# Mutating a minibinder against a glutathione S-transferase domain protein

Target, a glutathione S-transferase domain protein: MNEPPTEPLLHLAEAPLWEAARGTGTYEMSTRGRTLQEEGFIHLSLPHQLPGVARMLYGDGDRDLVVLVVDPARLVDPVRYEAMEPGGEEFPHLYGPLPVGAVVEVRPWRGEPLAR

Starting binder: SYLEIAKKFFSYVMENGIDDPKEIRKLIEEVLSKLPTKKEKLAMLLMMNFVANMAIYNGGDEEKYDRVVKVIVKLIKELLAQ

Here is the predicted structure of the unmutated complex.
């Protein structure tokens, strides 16, 4: 019996690129304007990983971002949890396009500076 | 550390103006040959991918870095197909 992951997978997307994907049926961008083809996978995050990823990849000033909430059970291509060195933090990498139907919620990005 | 190995690799490639995909692949394969497992080779390729993306973000020559990344991505796909 295959069990789904216990946490949703998240992706920080540029809102215009998400809107374009809704018209074509698949989202094929990774991060920082890099395509799935250019990077080789779509970089996803577990919920606890997203704030650090957002700071690292987009810093301040990227106001047209949304968070795509992905149901991994609706994915067609494999998700691999991979690190960039032995013992390093593993991130979920989707090795294929993200079907629009796998996105079950779109949240506004709250790229606020550190509070107060 | 894998980060330092990746940084040295890119320093070498950029300082010597290495643009030929076959030569880039050979150099990457030499780095990978020193790693004993598929998991370690994959991690090194992912680190190289990360270093290139950060270099582009920090104002590096996107065309030159992307030329290397194309080889890296191809190698990742080949490794995962094994």
């Amino acid at each position: 019996m295959n069990e789904p992951p216990t946490e949703p997978l998240l992706h920080l997307a540029e809102a215009p690129l998400w809107e374009a994907a809704r018209g074509t049926g698949t989202y094929e961008m990774s991060t920082r304007g890099r395509t799935l083809q250019e990077e080789g996978f779509i970089h996803l995050s577990l919920p606890h990983q997203l704030p650090g990823v957002a700071r690292m990849l987009y810093g301040d000033g990227d106001r047209d971002l949304v968070v795509l909430v992905v149901d991994p059970a609706r994915l067609v291509d494999p998700v691999r949890y991979e690190a960039m060195e032995p013992g390093g933090e593993e991130f979920p990498h989707l090795y294929g396009p993200l079907p629009v139907g796998a996105v079950v919620e779109v949240r506004p990005w709250r790229g606020e500076p550190l509070a107060r | 550390s894998y980060l330092e190995i990746a940084k040295k690799f890119f320093s070498y490639v950029m300082e010597n103006g290495i643009d030929d995909p076959k030569e880039i692949r050979k150099l990457i394969e030499e780095v990978l040959s020193k790693l004993p497992t598929k998991k370690e080779k994959l991690a090194m390729l992912l680190m190289m991918n990360f270093v290139a993306n950060m270099a582009i973000y920090n104002g590096g020559d996107e065309e030159k870095y992307d030329r290397v990344v194309k080889v890296i991505v191809k190698l990742i796909k080949e490794l995962l197909a094994q």

Every structure and every effect on binding described here was computed, not measured.

1. For the variant changing binder tyrosine 2 to isoleucine and glutamate 62 to tryptophan, predicted affinity declined. Tyr2 had rested against target Glu85 and Pro86, whereas Ile2 found no steady partner. Trp62 gave up a salt bridge to target Arg34, instead hydrogen bonding to the target backbone at Met56 and Leu57 and touching Leu57 and Tyr58. The binder also docked differently, so the lost contacts may have helped position it. The starting design remained the incumbent, the best so far.

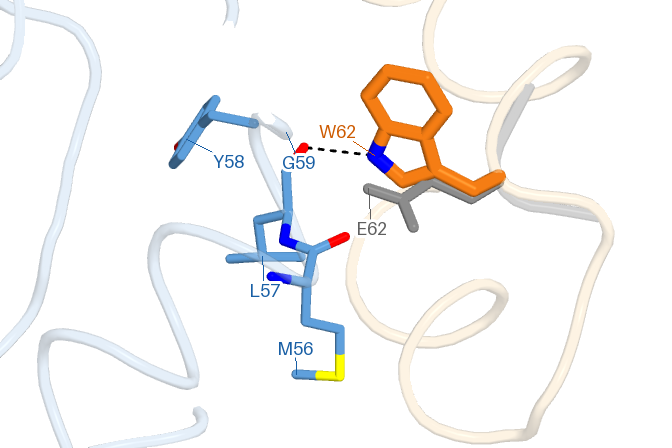
Glutamate 62 to tryptophan, with the old binder laid onto the new pose, showing the old side chain in gray, the new in orange, and target Met56, Leu57 and Tyr58 in blue. Each close-up shows one of several predicted models, with close polar atoms joined by dashes; some don't hold up in repeat predictions, and the text doesn't count them.

2. Predicted binding after mutating leucine 46 to aspartate and leucine 80 to arginine was far weaker. Leu46 had nestled among target Phe41, Glu82, Met84 and His93, and Leu80 had lain against target Arg80 and Tyr95. The variant could not be placed reliably on the target. Each mutation put a charge where the target offered a like one, so repulsion and the cost of burying charge were plausible causes.

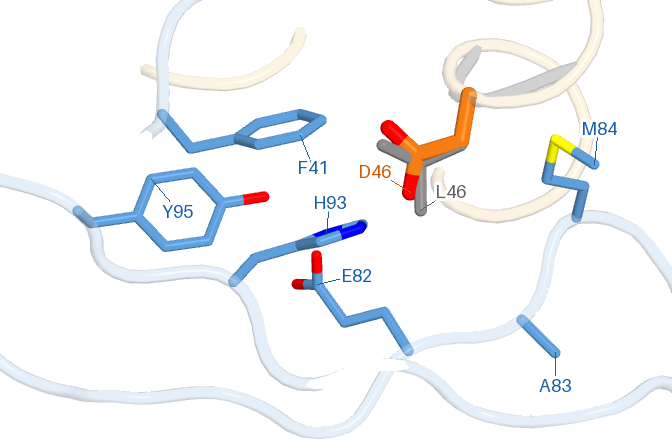
Leucine 46 to aspartate, laid onto the earlier pose, with target Phe41, Glu82, Met84 and His93.

3. Modelled binding of the target after mutating asparagine 49 to glutamine improved greatly. Asn49, on helix 3, had hydrogen bonded to the backbone of target Glu39. Gln49 kept that bond, added one to the Glu39 side chain and leaned on target Phe41, probably because its extra methylene supplied the reach. Binder Tyr57 also gained hydrogen bonds to target Thr31 and contact with Arg34. This variant became the incumbent.

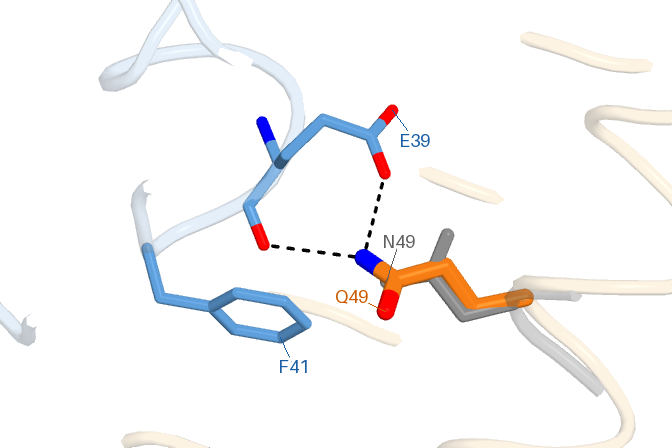
Asparagine 49 to glutamine, with target Glu39 and Phe41.

4. With leucine 46 mutated to lysine, the binder was predicted to underperform the incumbent. Lys46 still touched target Phe41 and His93, and it added a salt bridge to Glu82 and a hydrogen bond to Tyr95. However, binder Leu42 left target Glu82, and binder Gln49 left Phe41. The new polar bonds apparently did not repay the lost packing and the cost of stripping water from a charge.

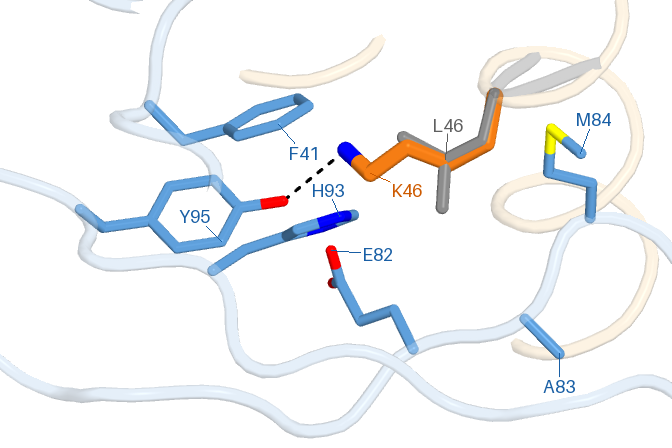
Leucine 46 to lysine, with target Phe41, Glu82, His93 and Tyr95.

5. Owing to the mutation of leucine 46 to isoleucine, the modelled complex weakened greatly. Ile46 kept target Phe41, Glu82 and His93 as neighbors and added Met84, so its own contacts did not explain the drop. Farther along the helix, Gln49 lost its bond to the side chain of target Glu39, and Tyr57 lost its bonds to target Thr31. Branching closer to the backbone may have shifted how helix 3 sat.

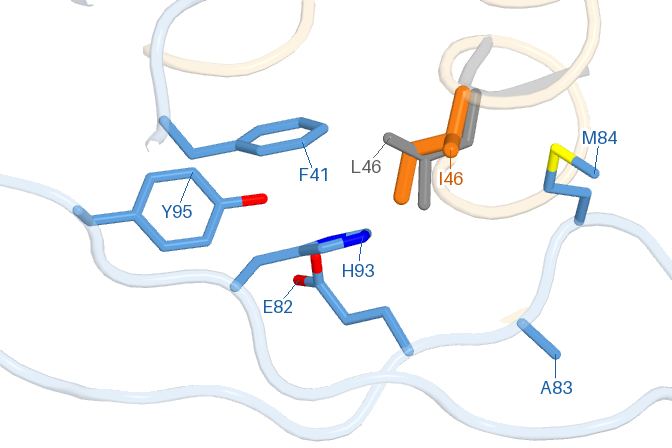
Leucine 46 to isoleucine, with target Phe41, Glu82, Met84 and His93.

6. For the asparagine 53 to aspartate variant, computed affinity declined. Asn53, on helix 3, had hydrogen bonded to target Glu39. Asp53 formed salt bridges with target Arg32 and Arg34, but it replaced a hydrogen bond donor with a negative charge beside Glu39. That mismatch probably outweighed the bridges, especially as binder Gln49 lost its bond to the Glu39 side chain and binder Tyr57 its bonds to target Thr31.

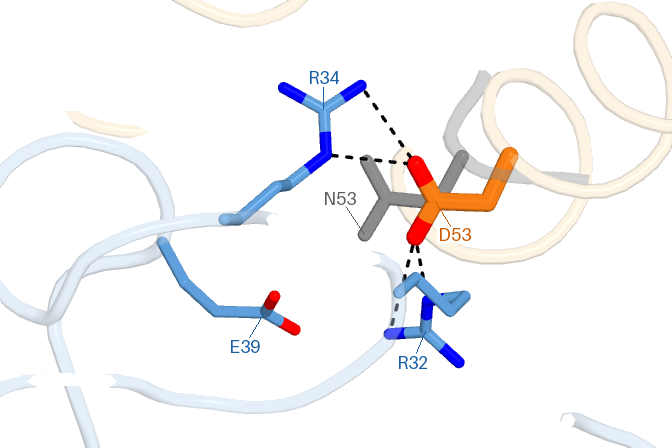
Asparagine 53 to aspartate, with target Arg32, Arg34 and Glu39.

7. Binding after mutating phenylalanine 50 to valine and tyrosine 57 to lysine was predicted to be much weaker. Phe50 had spanned target Met56 and Met84, but Val50 reached only Met84. Tyr57 had engaged target Thr31, Arg32, Arg34 and Leu57, while Lys57 merely grazed Met56. Binder Gln49 and Asn53 also let go of the target Glu39 side chain. Removing two rings likely cost helix 3 important packing, though their shares could not be separated.

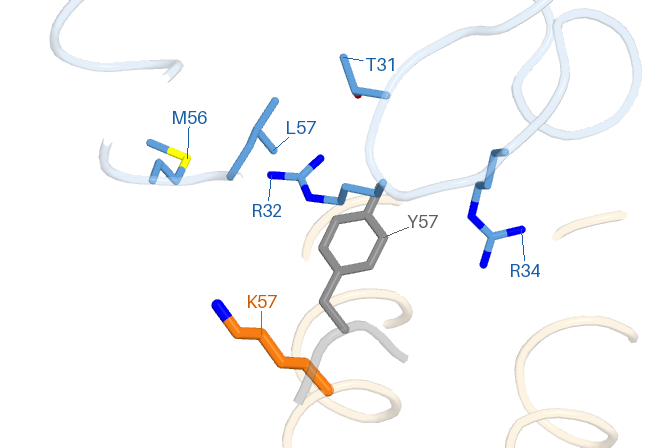
Tyrosine 57 to lysine, with target Thr31, Arg32, Arg34, Met56 and Leu57.

8. Predicted binding of the target deteriorated after mutating isoleucine 56 to phenylalanine and aspartate 66 to glutamate. Binder position 56 only brushed target Arg34 with either side chain. On helix 4, Glu66 lost the salt bridge that Asp66 had made to Arg34, yet stayed near the negative target Glu38. Binder Glu62 lost its Arg34 bridge too, and Gln49 its bond to the target Glu39 side chain. Attractions thus seemed to vanish while a repulsion remained.

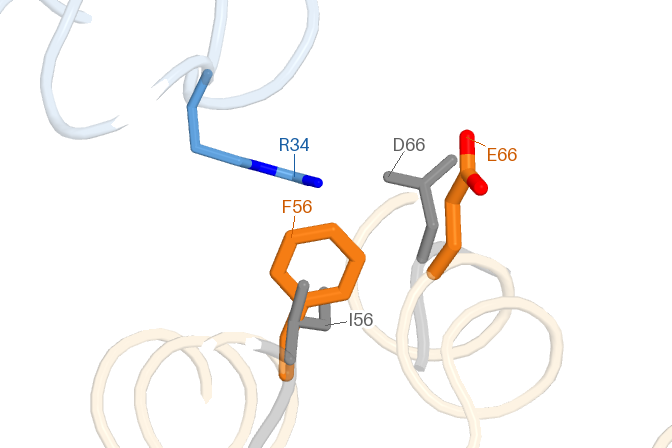
Aspartate 66 to glutamate and isoleucine 56 to phenylalanine, with target Arg34.

9. With methionine 54 mutated to serine and isoleucine 56 to valine, the binder fell short of the incumbent in the prediction. Ser54 traded packing against target Met56 for a hydrogen bond to target Arg32, while Val56 stayed at the fringe of target Arg34. Other hydrogen bonds appeared, but those from Gln49 to the target Glu39 side chain and from Tyr57 to target Thr31 disappeared. The new bonds were presumably worth less than the contacts they replaced.

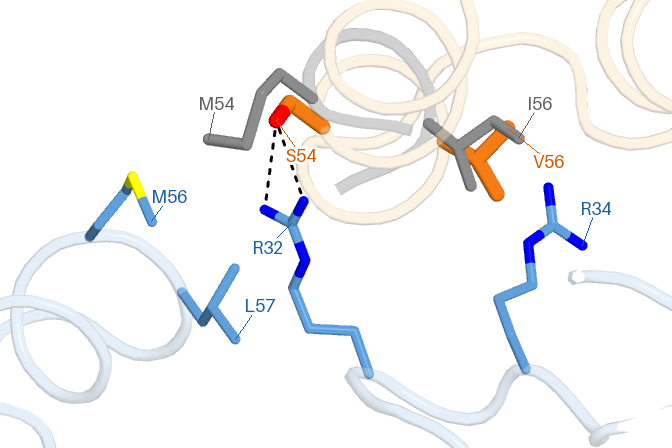
Methionine 54 to serine and isoleucine 56 to valine, with target Arg32, Arg34 and Met56.

10. Mutating isoleucine 76 to valine weakened the predicted complex greatly. Both side chains, on helix 4, made only glancing contact with target Tyr95, which left so large an effect unexplained locally. Elsewhere, binder Leu46 parted from target His93, Gln49 from target Phe41, and Tyr57 from the backbone of target Thr31. The missing methyl group may have helped support helix 3.

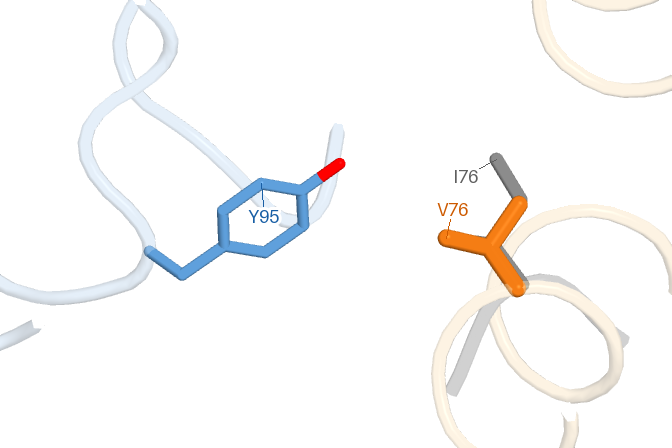
Isoleucine 76 to valine, with target Tyr95.

11. For the aspartate 66 to leucine variant, predicted affinity held about steady. Leu66 lay against target Arg34 in place of the salt bridge and carried no charge to repel target Glu38, while binder Tyr57 lost its Arg34 contact. Giving up an attraction and a repulsion together may have roughly cancelled out. The mutation was not carried forward.

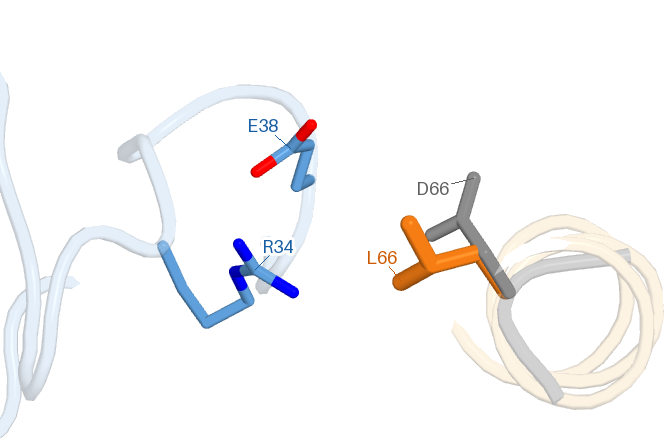
Aspartate 66 to leucine, with target Arg34 and Glu38.

12. Computed binding after mutating tyrosine 2 to aspartate and alanine 43 to leucine was far weaker. Tyr2, on helix 1, had covered target Glu85 and Pro86, and Ala43, on helix 3, had fitted against Met84 and Glu85 of the same loop. No trustworthy arrangement emerged for the variant. Aspartate may have repelled Glu85, or leucine may have crowded a space suited to alanine.

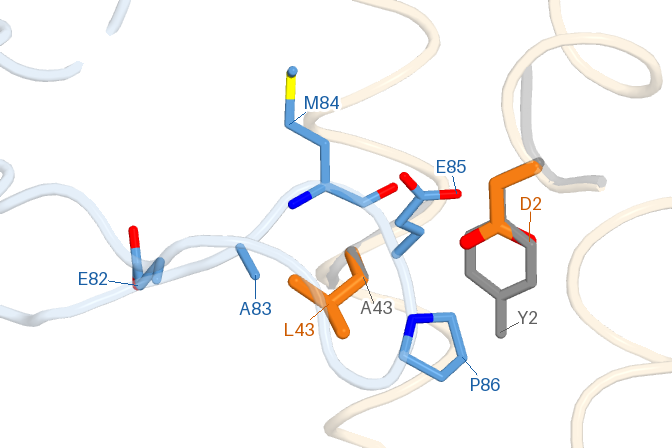
Alanine 43 to leucine and tyrosine 2 to aspartate, laid onto the earlier pose, with target Met84, Glu85 and Pro86.

13. Modelled binding of the target after mutating leucine 46 to aspartate and leucine 80 to glutamine deteriorated sharply. The docking was too uncertain to show what replaced either leucine's contacts. Asp46 had now fared badly alongside both a charged and a neutral residue at binder position 80. That suggested, without isolating it, that a carboxylate was poorly tolerated between target Phe41 and Glu82.

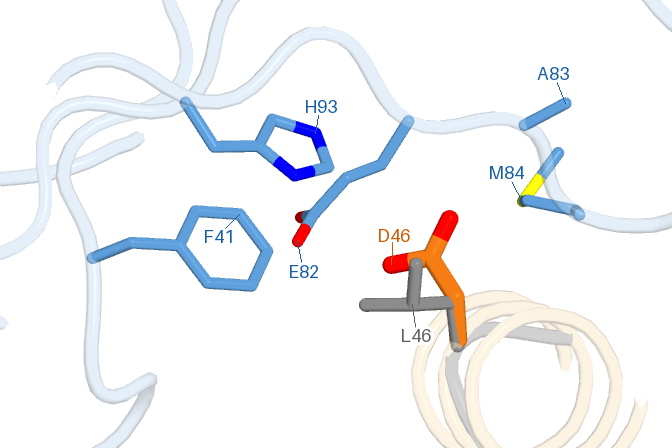
Leucine 46 to aspartate, laid onto the earlier pose, among target Phe41, Glu82, Ala83, Met84 and His93.

14. With glutamate 40 mutated to aspartate and leucine 80 to lysine, the binder was expected to underperform the incumbent. Binder position 40 scarcely reached target Pro86 in either form. Lys80, on helix 4, kept contact with target Tyr95 and gained a salt bridge to Glu82, but it brought a positive charge close to target Arg80, where leucine had packed. That repulsion may have outweighed the bridge.

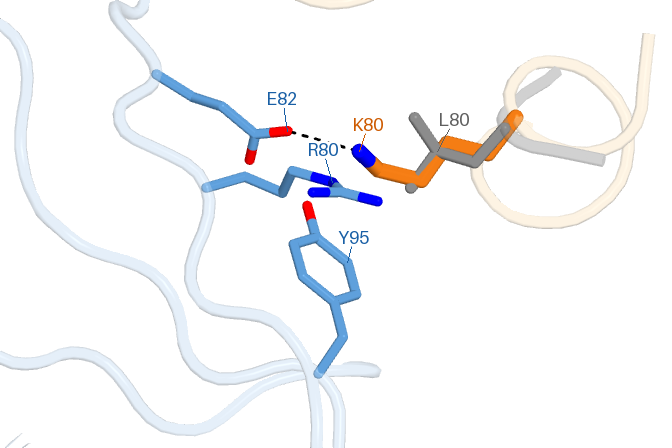
Leucine 80 to lysine, with target Arg80, Glu82 and Tyr95.

15. Owing to the mutations of tyrosine 57 to leucine and leucine 80 to histidine, the modelled complex strengthened. Binder Leu57 kept contact with target Arg32 and Leu57 but gave up Arg34 and the bonds to Thr31, which were evidently dispensable. His80 preserved the packing against target Arg80 and Tyr95 and added hydrogen bonds to Glu82 and Tyr95, while binder Ile76 settled against Tyr95. A mostly neutral, polar ring plausibly suited this patch of mixed charge, though neither mutation was tested alone. Both entered the incumbent.

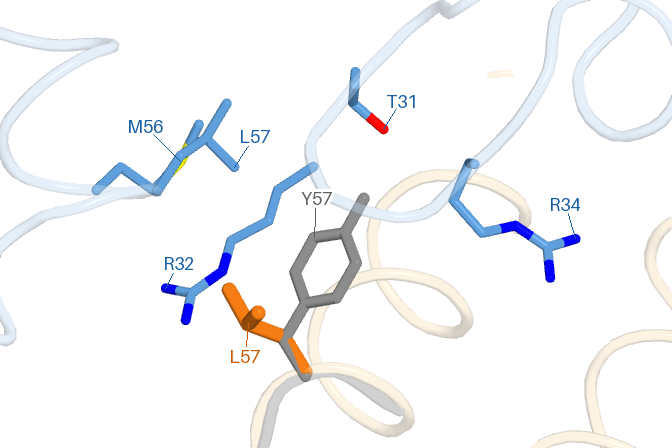
Tyrosine 57 to leucine, with target Thr31, Arg32, Arg34 and Leu57.

16. For the variant changing leucine 46 to arginine and asparagine 53 to glutamate, predicted affinity declined steeply. Arg46 bridged to target Glu82 and hydrogen bonded to Tyr95 but abandoned Phe41, Met84 and His93. Glu53 bridged to target Arg34 but faced Glu39 with a like charge instead of a hydrogen bond, and binder Glu62 lost its own Arg34 bridge. As in variants 4 and 6, salt bridges seemed poor substitutes for well-fitted neutral side chains.

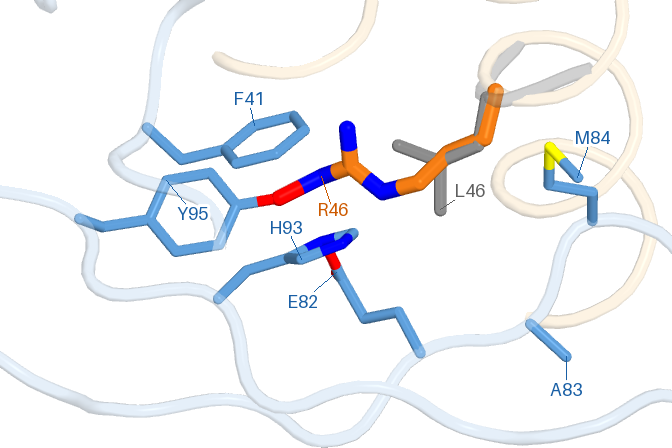
Leucine 46 to arginine, with target Phe41, Glu82, Met84, His93 and Tyr95.

17. Predicted binding after mutating glutamine 49 to alanine and asparagine 53 to threonine was far weaker. Both original residues had hydrogen bonded to target Glu39, and Gln49 had also touched target Phe41. The variant had no dependable placement from which to read contacts. An alanine side chain cannot hydrogen bond, so a loosened hold on Glu39 was a likely cause, although this pair alone could not apportion the blame.

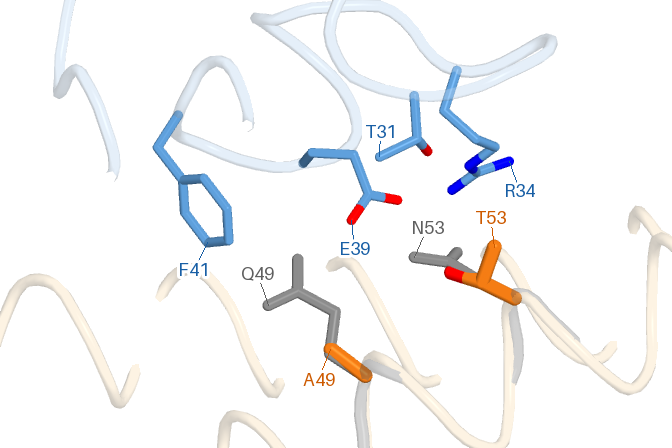
Glutamine 49 to alanine and asparagine 53 to threonine, laid onto the earlier pose, with target Glu39 and Phe41.

18. Computed binding of the target after mutating asparagine 53 to threonine and valine 69 to isoleucine improved. Thr53 kept the hydrogen bond to target Glu39 and also packed against it. Ile69, like valine, only skimmed target Arg34, Glu38 and Glu39. The backbone of binder Leu57 gained a bond to target Arg32, and binder Val73 regained contact with target Gly40. A closer fit around Glu39 may have helped, but the credit belonged to the pair, and both were kept. The result also pointed to Ala49 as the likelier problem in variant 17.

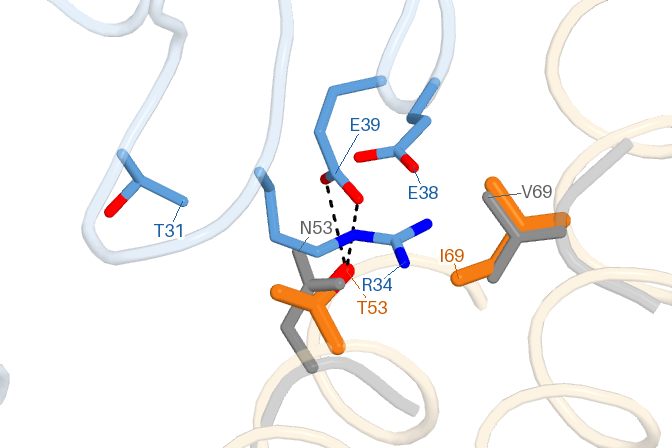
Asparagine 53 to threonine and valine 69 to isoleucine, with target Arg34, Glu38 and Glu39.

The best design overall was variant 18, which had a confidently modelled interface and was predicted to bind far better than the start. It carried asparagine 49 to glutamine, asparagine 53 to threonine, tyrosine 57 to leucine, valine 69 to isoleucine and leucine 80 to histidine.

Final binder: SYLEIAKKFFSYVMENGIDDPKEIRKLIEEVLSKLPTKKEKLAMLLMMQFVATMAILNGGDEEKYDRVIKVIVKLIKELHAQ

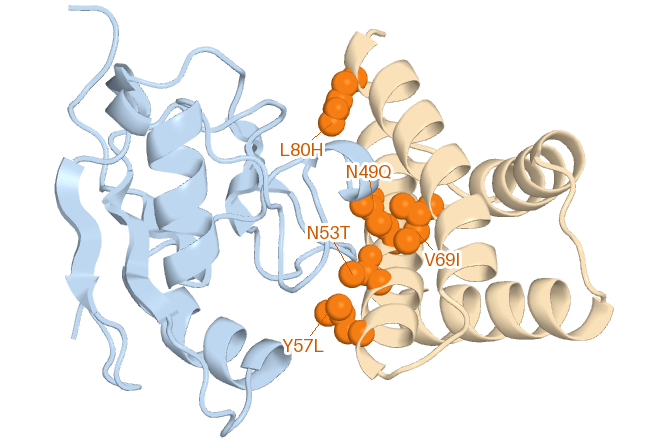
The whole final complex, with the target in pale blue, the binder in pale orange and the side chains that differ from the start as orange spheres.

The predictions favored a binder whose helix 3 offered neutral hydrogen bond donors to target Glu39: glutamine at 49, the only gain traced to a single mutation, and threonine or asparagine at 53. They favored leucine specifically at 46, against target Phe41, Glu82 and His93. Paired mutations suggested, less firmly, keeping Tyr2 and a small Ala43 against the target loop around Glu85, and Phe50 and Met54 near target Met56, with leucine or tyrosine at 57 against target Arg32. On helix 4, the favored design retained Ile76, set His80 against target Arg80, Glu82 and Tyr95, and bridged Glu62 and Asp66 to target Arg34, although leucine served about equally at 66.

The predictions disfavored charge of either sign or isoleucine at binder position 46, acids at 53 and valine at 76. Variants with a positive charge at 80 also fared worse. Against this target, they generally favored snug packing and neutral hydrogen bonds over new salt bridges gained at their expense.